Interviewer: The target is a bacterial nucleoside diphosphate kinase regulator: MKTDTRTIYVTESDKAKLEDLFDYVSNVWKRDQRYLDALRQELERAEVVAAADIPPDVITMNSQVRVRDLDSGDITVYTLVFPRDADFSRNRISILAPIGTALLGSRVRDIIEWKVPAGTRRLKVESVLYQPEAAEQESNSSGAHHRRSIYQAA

The starting binder is this nanobody, numbered sequentially: EVQLVESGGGLVQPGGSLRLSCAASGFTSSNIFVAWFRQAPGKEREGVSGIAIRTSVPYYADSVKGRFTISSDNAKNTVYLQMNSLRPEDTAVYYCARADGNRGRKRYRKLKLYWGKGTLVTVSS

Designer: Every structure and binding outcome here is a computer prediction, not a measurement.

Interviewer: Describe the change in predicted affinity from R105→Y/R107→F/Y108→Q in the binder's CDR3.

Designer: Predicted affinity falls. Neither the start nor this design docks convincingly, so contacts can't explain why. The start remains the current lead.

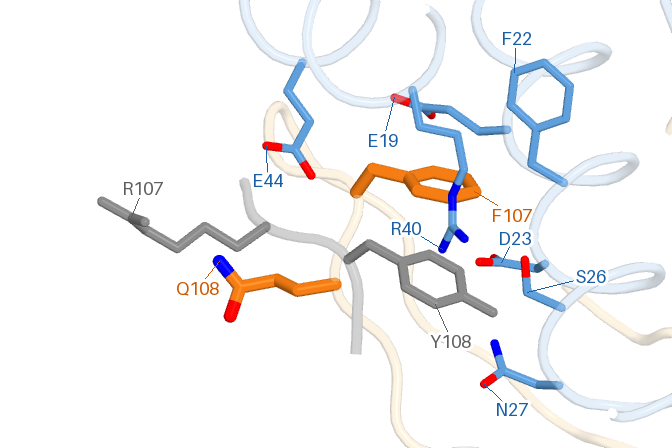
Y108→Q and R107→F near target D23, N27 and R40, with old side chains gray, new ones orange and target residues blue. These views use one predicted model apiece and draw its polar contacts as dashes; the text follows the consensus of the predictions, so the two can differ.

Interviewer: Would L111→E, also in CDR3, hurt how the binder sticks?

Designer: Yes, it's predicted to hurt. A hydrophobic side chain becomes an acid, but with no reliable placement before or after, the cause is unclear.

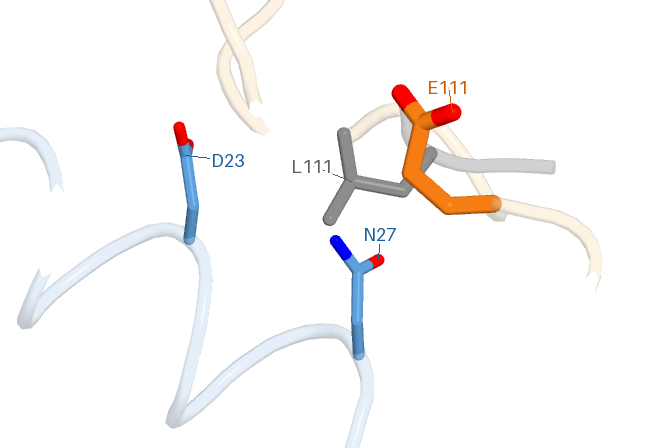
L111→E with target D23 and N27.

Interviewer: In which direction does S30→N/P58→I/Y108→R push binding?

Designer: Sharply upward, in the prediction, and the binder now docks in a defined way. Its I58, in CDR2, rests against target R84, while N30 in CDR1 and R108 in CDR3 find no consistent partner. Replacing proline may relax the backbone, but no substitution can be credited alone. All three carry forward as the current lead.

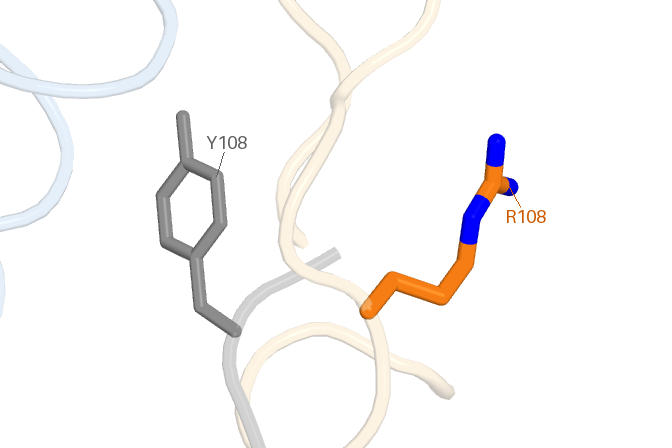
Y108→R, with the old binder laid onto the new pose and no target residue close enough to draw.

Interviewer: Would A52→K, in CDR2, count as affinity maturation?

Designer: No, it badly erodes predicted affinity. The binder's A52 sits against target D20, and with lysine the docking becomes uncertain. Pairing with that acid sounds attractive, but there is probably no room for a long side chain.

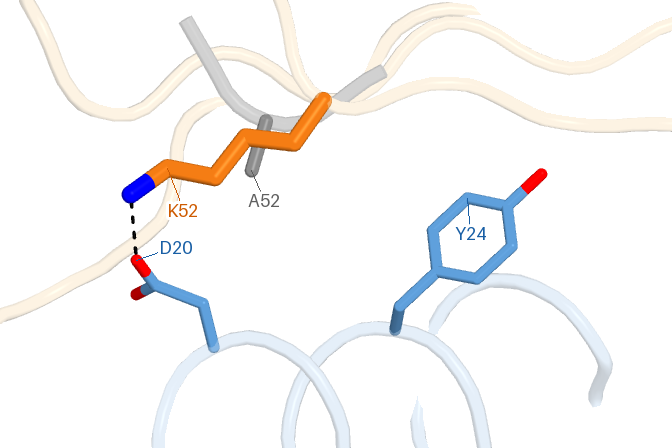
A52→K with target D20 and Y24.

Interviewer: Relative to the current lead, should A99→G in CDR3 raise or lower binding?

Designer: Raise it greatly, most likely. The alanine only grazes target V28, and glycine has no lasting contact. Elsewhere, binder F33 trades target D20 for N27, while the framework reaches target K30 through a salt bridge from binder E44 and a backbone hydrogen bond from R45. Losing the methyl may let the binder settle differently. This becomes the current lead.

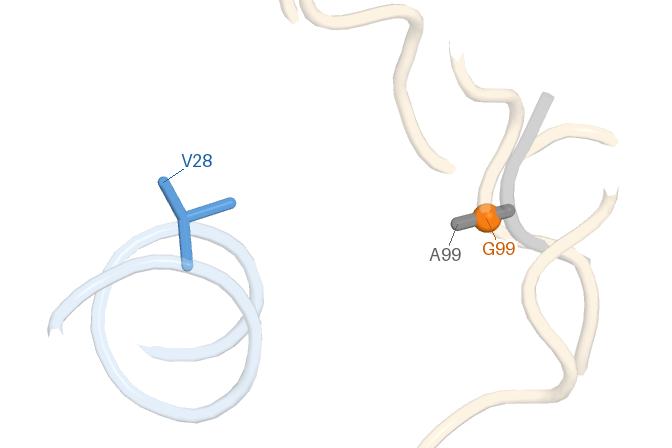
A99→G with target V28.

Interviewer: What happens to predicted affinity with F33→Y/G50→I/G104→Y?

Designer: It falls steeply. In CDR1, F33 lies against target Y24, N27 and V28; tyrosine keeps Y24 but moves toward D20 and hydrogen bonds to D23. In CDR2, G50 only brushes target Y24, whereas isoleucine presses on Y24, V28 and W29. Position 104 stays unengaged. The binder shifts, losing both links to target K30 and R54's hydrogen bond to target A16, so the new contacts seem to displace better ones.

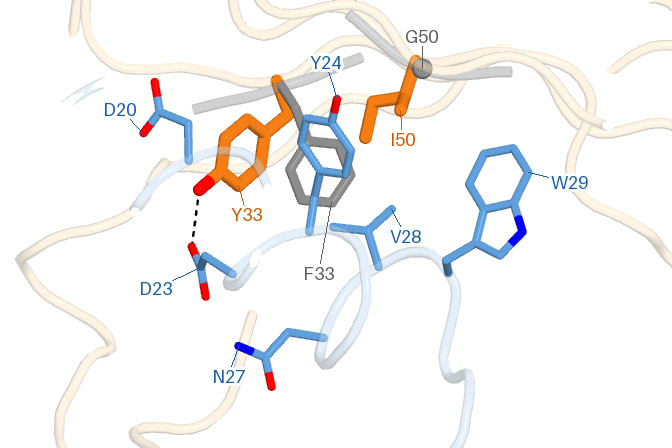
F33→Y and G50→I with target D20, D23, Y24, V28 and W29.

Interviewer: Would R108→Y/L111→I/L113→W, all in CDR3, hurt binding?

Designer: No, likely no real effect. In the current lead, binder R108 forms a salt bridge with target D37 but also lies against the like-charged R40; tyrosine merely skims D23 and N27. I111 preserves leucine's packing and backbone hydrogen bond with target N27. W113 leans on target V28, where leucine only grazed N27, while binder F33 lets go of both. Gains and losses may cancel, and the current lead stays.

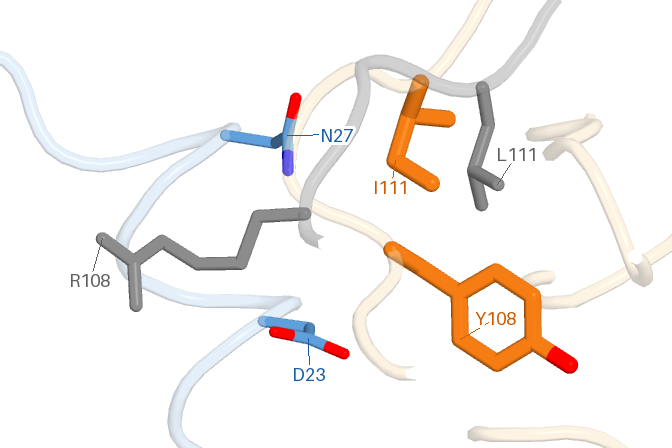
R108→Y and L111→I with target D23 and N27, the old binder laid onto the new pose.

Interviewer: Which way does F33→H push binding?

Designer: Far downward, by prediction. Histidine keeps target Y24 and picks up D20, but gives up N27 and V28. The K30 links vanish too, as does binder R54's salt bridge to target E19. A smaller, more polar ring seems a poor match for this largely hydrophobic patch.

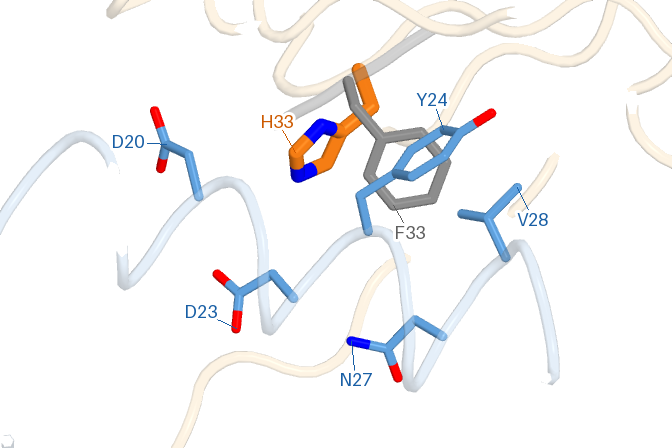
F33→H with target D20, Y24, N27 and V28.

Interviewer: Would L111→F be an affinity-maturing change?

Designer: No, predicted affinity erodes severely. Phenylalanine touches target N27 and V28 but lacks leucine's backbone hydrogen bond to N27. The binder moves, parting F33 from N27 and the framework from K30. The ring is probably too bulky to keep the backbone in place.

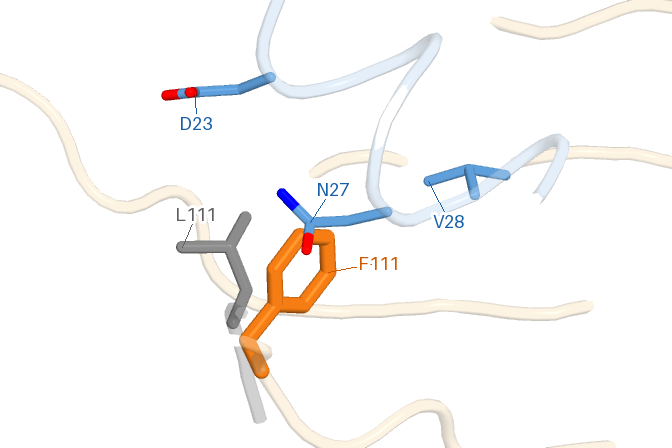
L111→F with target D23, N27 and V28.

Interviewer: Against the current lead, should F33→D/R54→F/Y59→H raise or lower binding?

Designer: Lower it greatly, most likely, and no dependable pose remains. Besides F33's ring, this removes two well-connected CDR2 side chains. R54 forms salt bridges with target E19 and D20 and hydrogen bonds to the backbone of A16. Y59 nestles among target Y24, W29, P83 and L96, hydrogen bonding to W29. Any of these losses could matter.

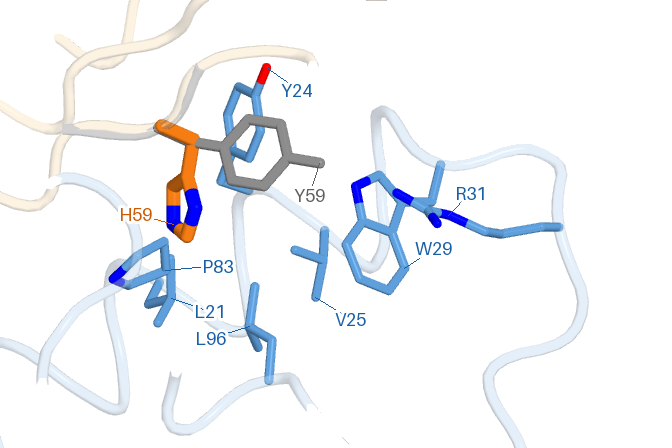
Y59→H laid onto the earlier pose, with target Y24, W29, P83 and L96.

Interviewer: Describe the predicted effect of T55→K/G104→N/L113→S.

Designer: Predicted affinity drops a long way, and the placement turns unreliable. In CDR2, T55 fits against target A16, K17 and D20, hydrogen bonding to D20. Lysine could crowd that spot and repel K17. Binder G104 and L113 have little contact to lose, so I suspect position 55, though it isn't isolated.

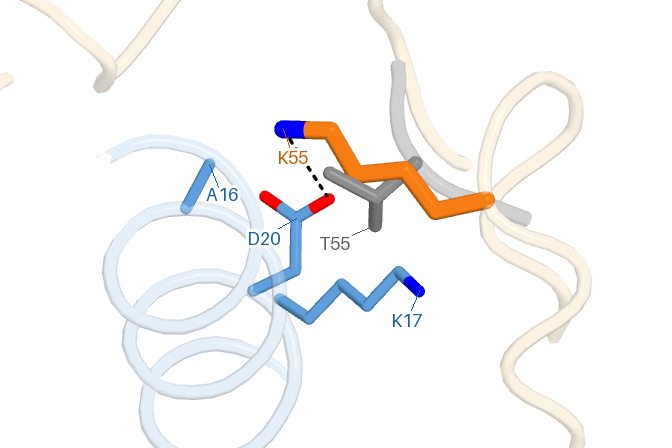
T55→K with target A16, K17 and D20.

Interviewer: Would I58→F hurt how it sticks?

Designer: Yes, it's predicted to hurt badly. Both side chains lie against target R84, and binder G50 even gains a backbone hydrogen bond to target Y24. But the K30 links disappear, along with binder T55's packing on target D20. The ring may tilt the binder away from those partners.

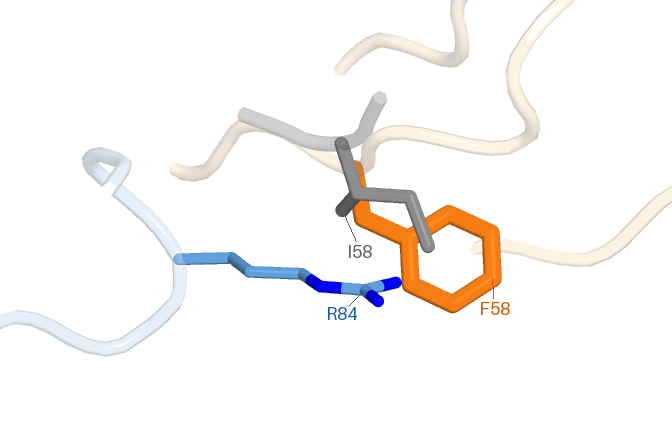
I58→F with target R84.

Interviewer: Where does G50→D send binding?

Designer: Steeply downward, according to the prediction, with no trustworthy docking left. Glycine sits just within reach of target Y24, so aspartate would probably force both bulk and charge against that aromatic ring.

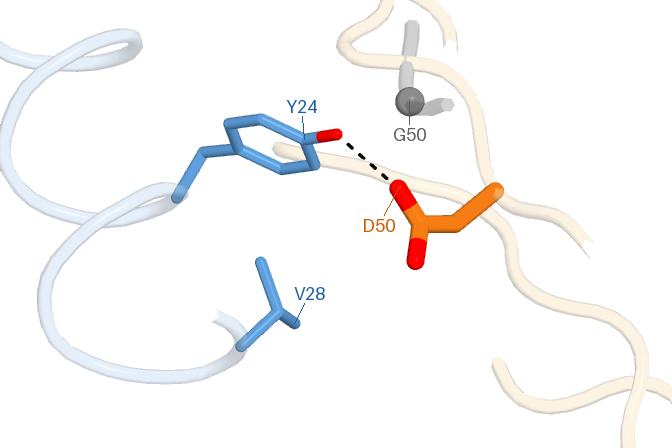
G50→D with target Y24 and V28.

Interviewer: Does G104→L/R105→Y/L111→W mature affinity?

Designer: No, it erodes predicted affinity. Binder positions 104 and 105 have no stable contact before or after. W111 touches target D23 and N27 but loses the backbone hydrogen bond, and the K30 links go. That echoes phenylalanine at 111, although the decline is milder and other substitutions accompany it.

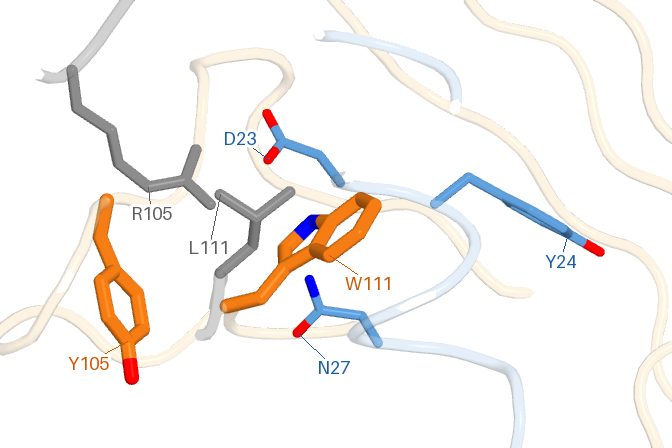
L111→W and R105→Y with target D23, Y24 and N27.

Interviewer: Would you expect F33→A/G50→R/R105→S to bind more or less tightly than the current lead?

Designer: Much less tightly, most likely, and the pose is no longer credible. Alanine removes the ring covering target Y24, N27 and V28, while arginine adds a long, charged chain beside Y24. Either could be responsible; binder R105 has no regular partner to lose.

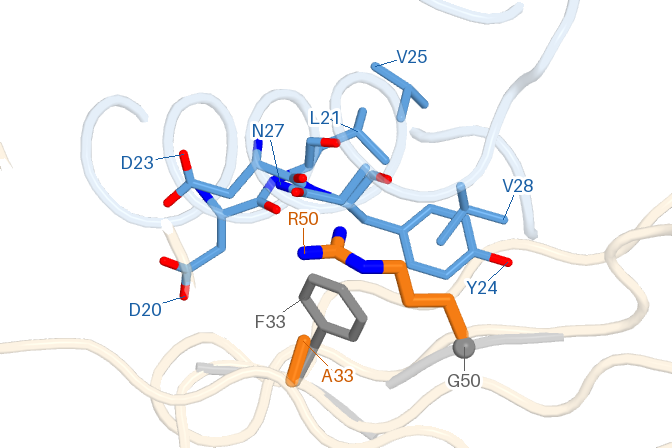
F33→A and G50→R laid onto the earlier pose, with target D20, Y24, N27 and V28.

Interviewer: How does predicted affinity respond to G50→Y/V57→I/R105→G?

Designer: It falls heavily. Binder Y50 lies on target Y24 and hydrogen bonds to the backbone of D20. In CDR2, I57 keeps valine's contacts with target K17 and L21 and adds F82, while position 105 stays uninvolved. Yet binder F33 leaves N27 and the K30 links break. Bulk at 50 again looks suspect.

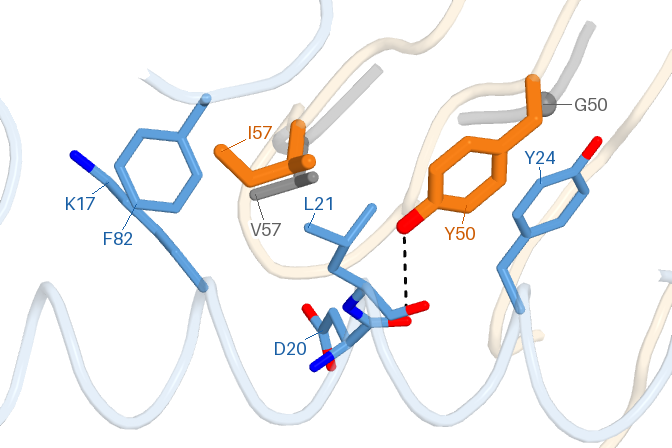
V57→I and G50→Y with target K17, D20, L21, Y24 and F82.

Interviewer: Would I58→W hurt binding?

Designer: Yes, it's predicted to do serious harm. Isoleucine's contact with target R84 gives way to no clear docking at all. Aromatic rings can stack on arginine, but together with the phenylalanine result, this suggests the position needs something more compact.

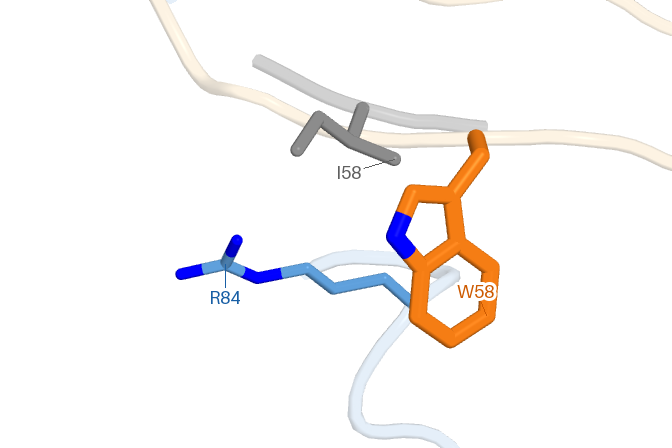
I58→W with target R84.

Interviewer: In which direction does F33→S/A52→G/G104→D move binding?

Designer: Far downward, in the prediction, again without a settled pose. Serine gives up F33's hydrophobic surface, glycine removes the methyl against target D20, and aspartate adds charge at a previously unengaged position. Losing the ring is a plausible cause, given the histidine result, but the effects can't be separated.

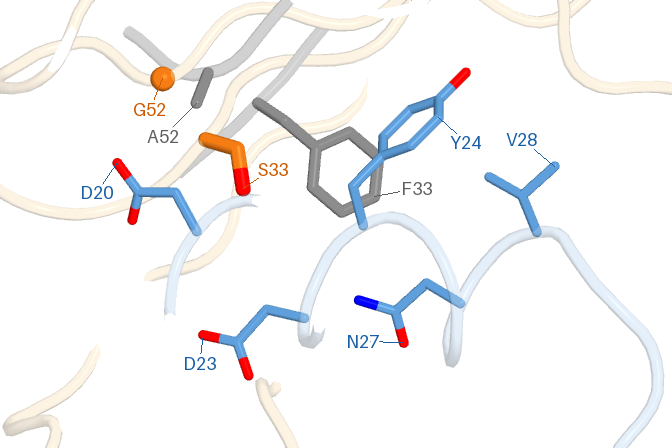
F33→S and A52→G with target D20, D23, Y24, N27 and V28.

Interviewer: Which design is best overall?

Designer: The one carrying S30→N/P58→I/Y108→R/A99→G. It is predicted to bind far better than the start, with a confidently modelled interface. Its sequence is: EVQLVESGGGLVQPGGSLRLSCAASGFTSNNIFVAWFRQAPGKEREGVSGIAIRTSVIYYADSVKGRFTISSDNAKNTVYLQMNSLRPEDTAVYYCARGDGNRGRKRRRKLKLYWGKGTLVTVSS

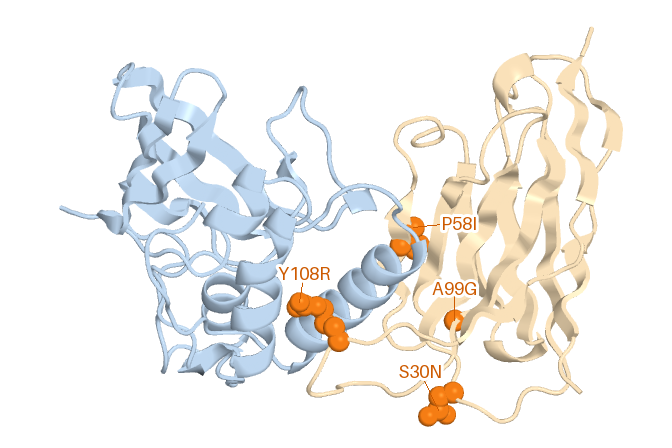
The whole final complex, with the target pale blue, the binder pale orange and side chains that differ from the start as orange spheres.

Interviewer: So what does this target want from a binder?

Designer: The predictions favor a close fit along the target's helical stretch from A16 to V28. At its acidic end, that means binder R54's positive charge for E19 and D20, a small hydrogen-bonding T55, and compact hydrophobic A52 and V57. Further along, they favor aromatics: phenylalanine at binder 33 over target Y24, N27 and V28, and tyrosine at 59 among Y24, W29, P83 and L96. Support for 54, 55, 57 and 59 comes only from contacts and combined substitutions.

They also favor glycine at binder 50 and 99, isoleucine at 58 against target R84, and leucine or perhaps isoleucine at 111, preserving the backbone hydrogen bond to target N27. The framework contributes too, with binder Y60 and K65 at target R84, and binder E44 and R45 holding target K30. Those K30 links are repeatedly missing from designs predicted to be weaker.

The substitutions to avoid, on these predictions, are polar or small residues at binder 33, bulk or charge at 50, lysine at 52, and aromatic rings at 58 or 111. Extra local contact doesn't appear to pay when it unseats the rest of the interface.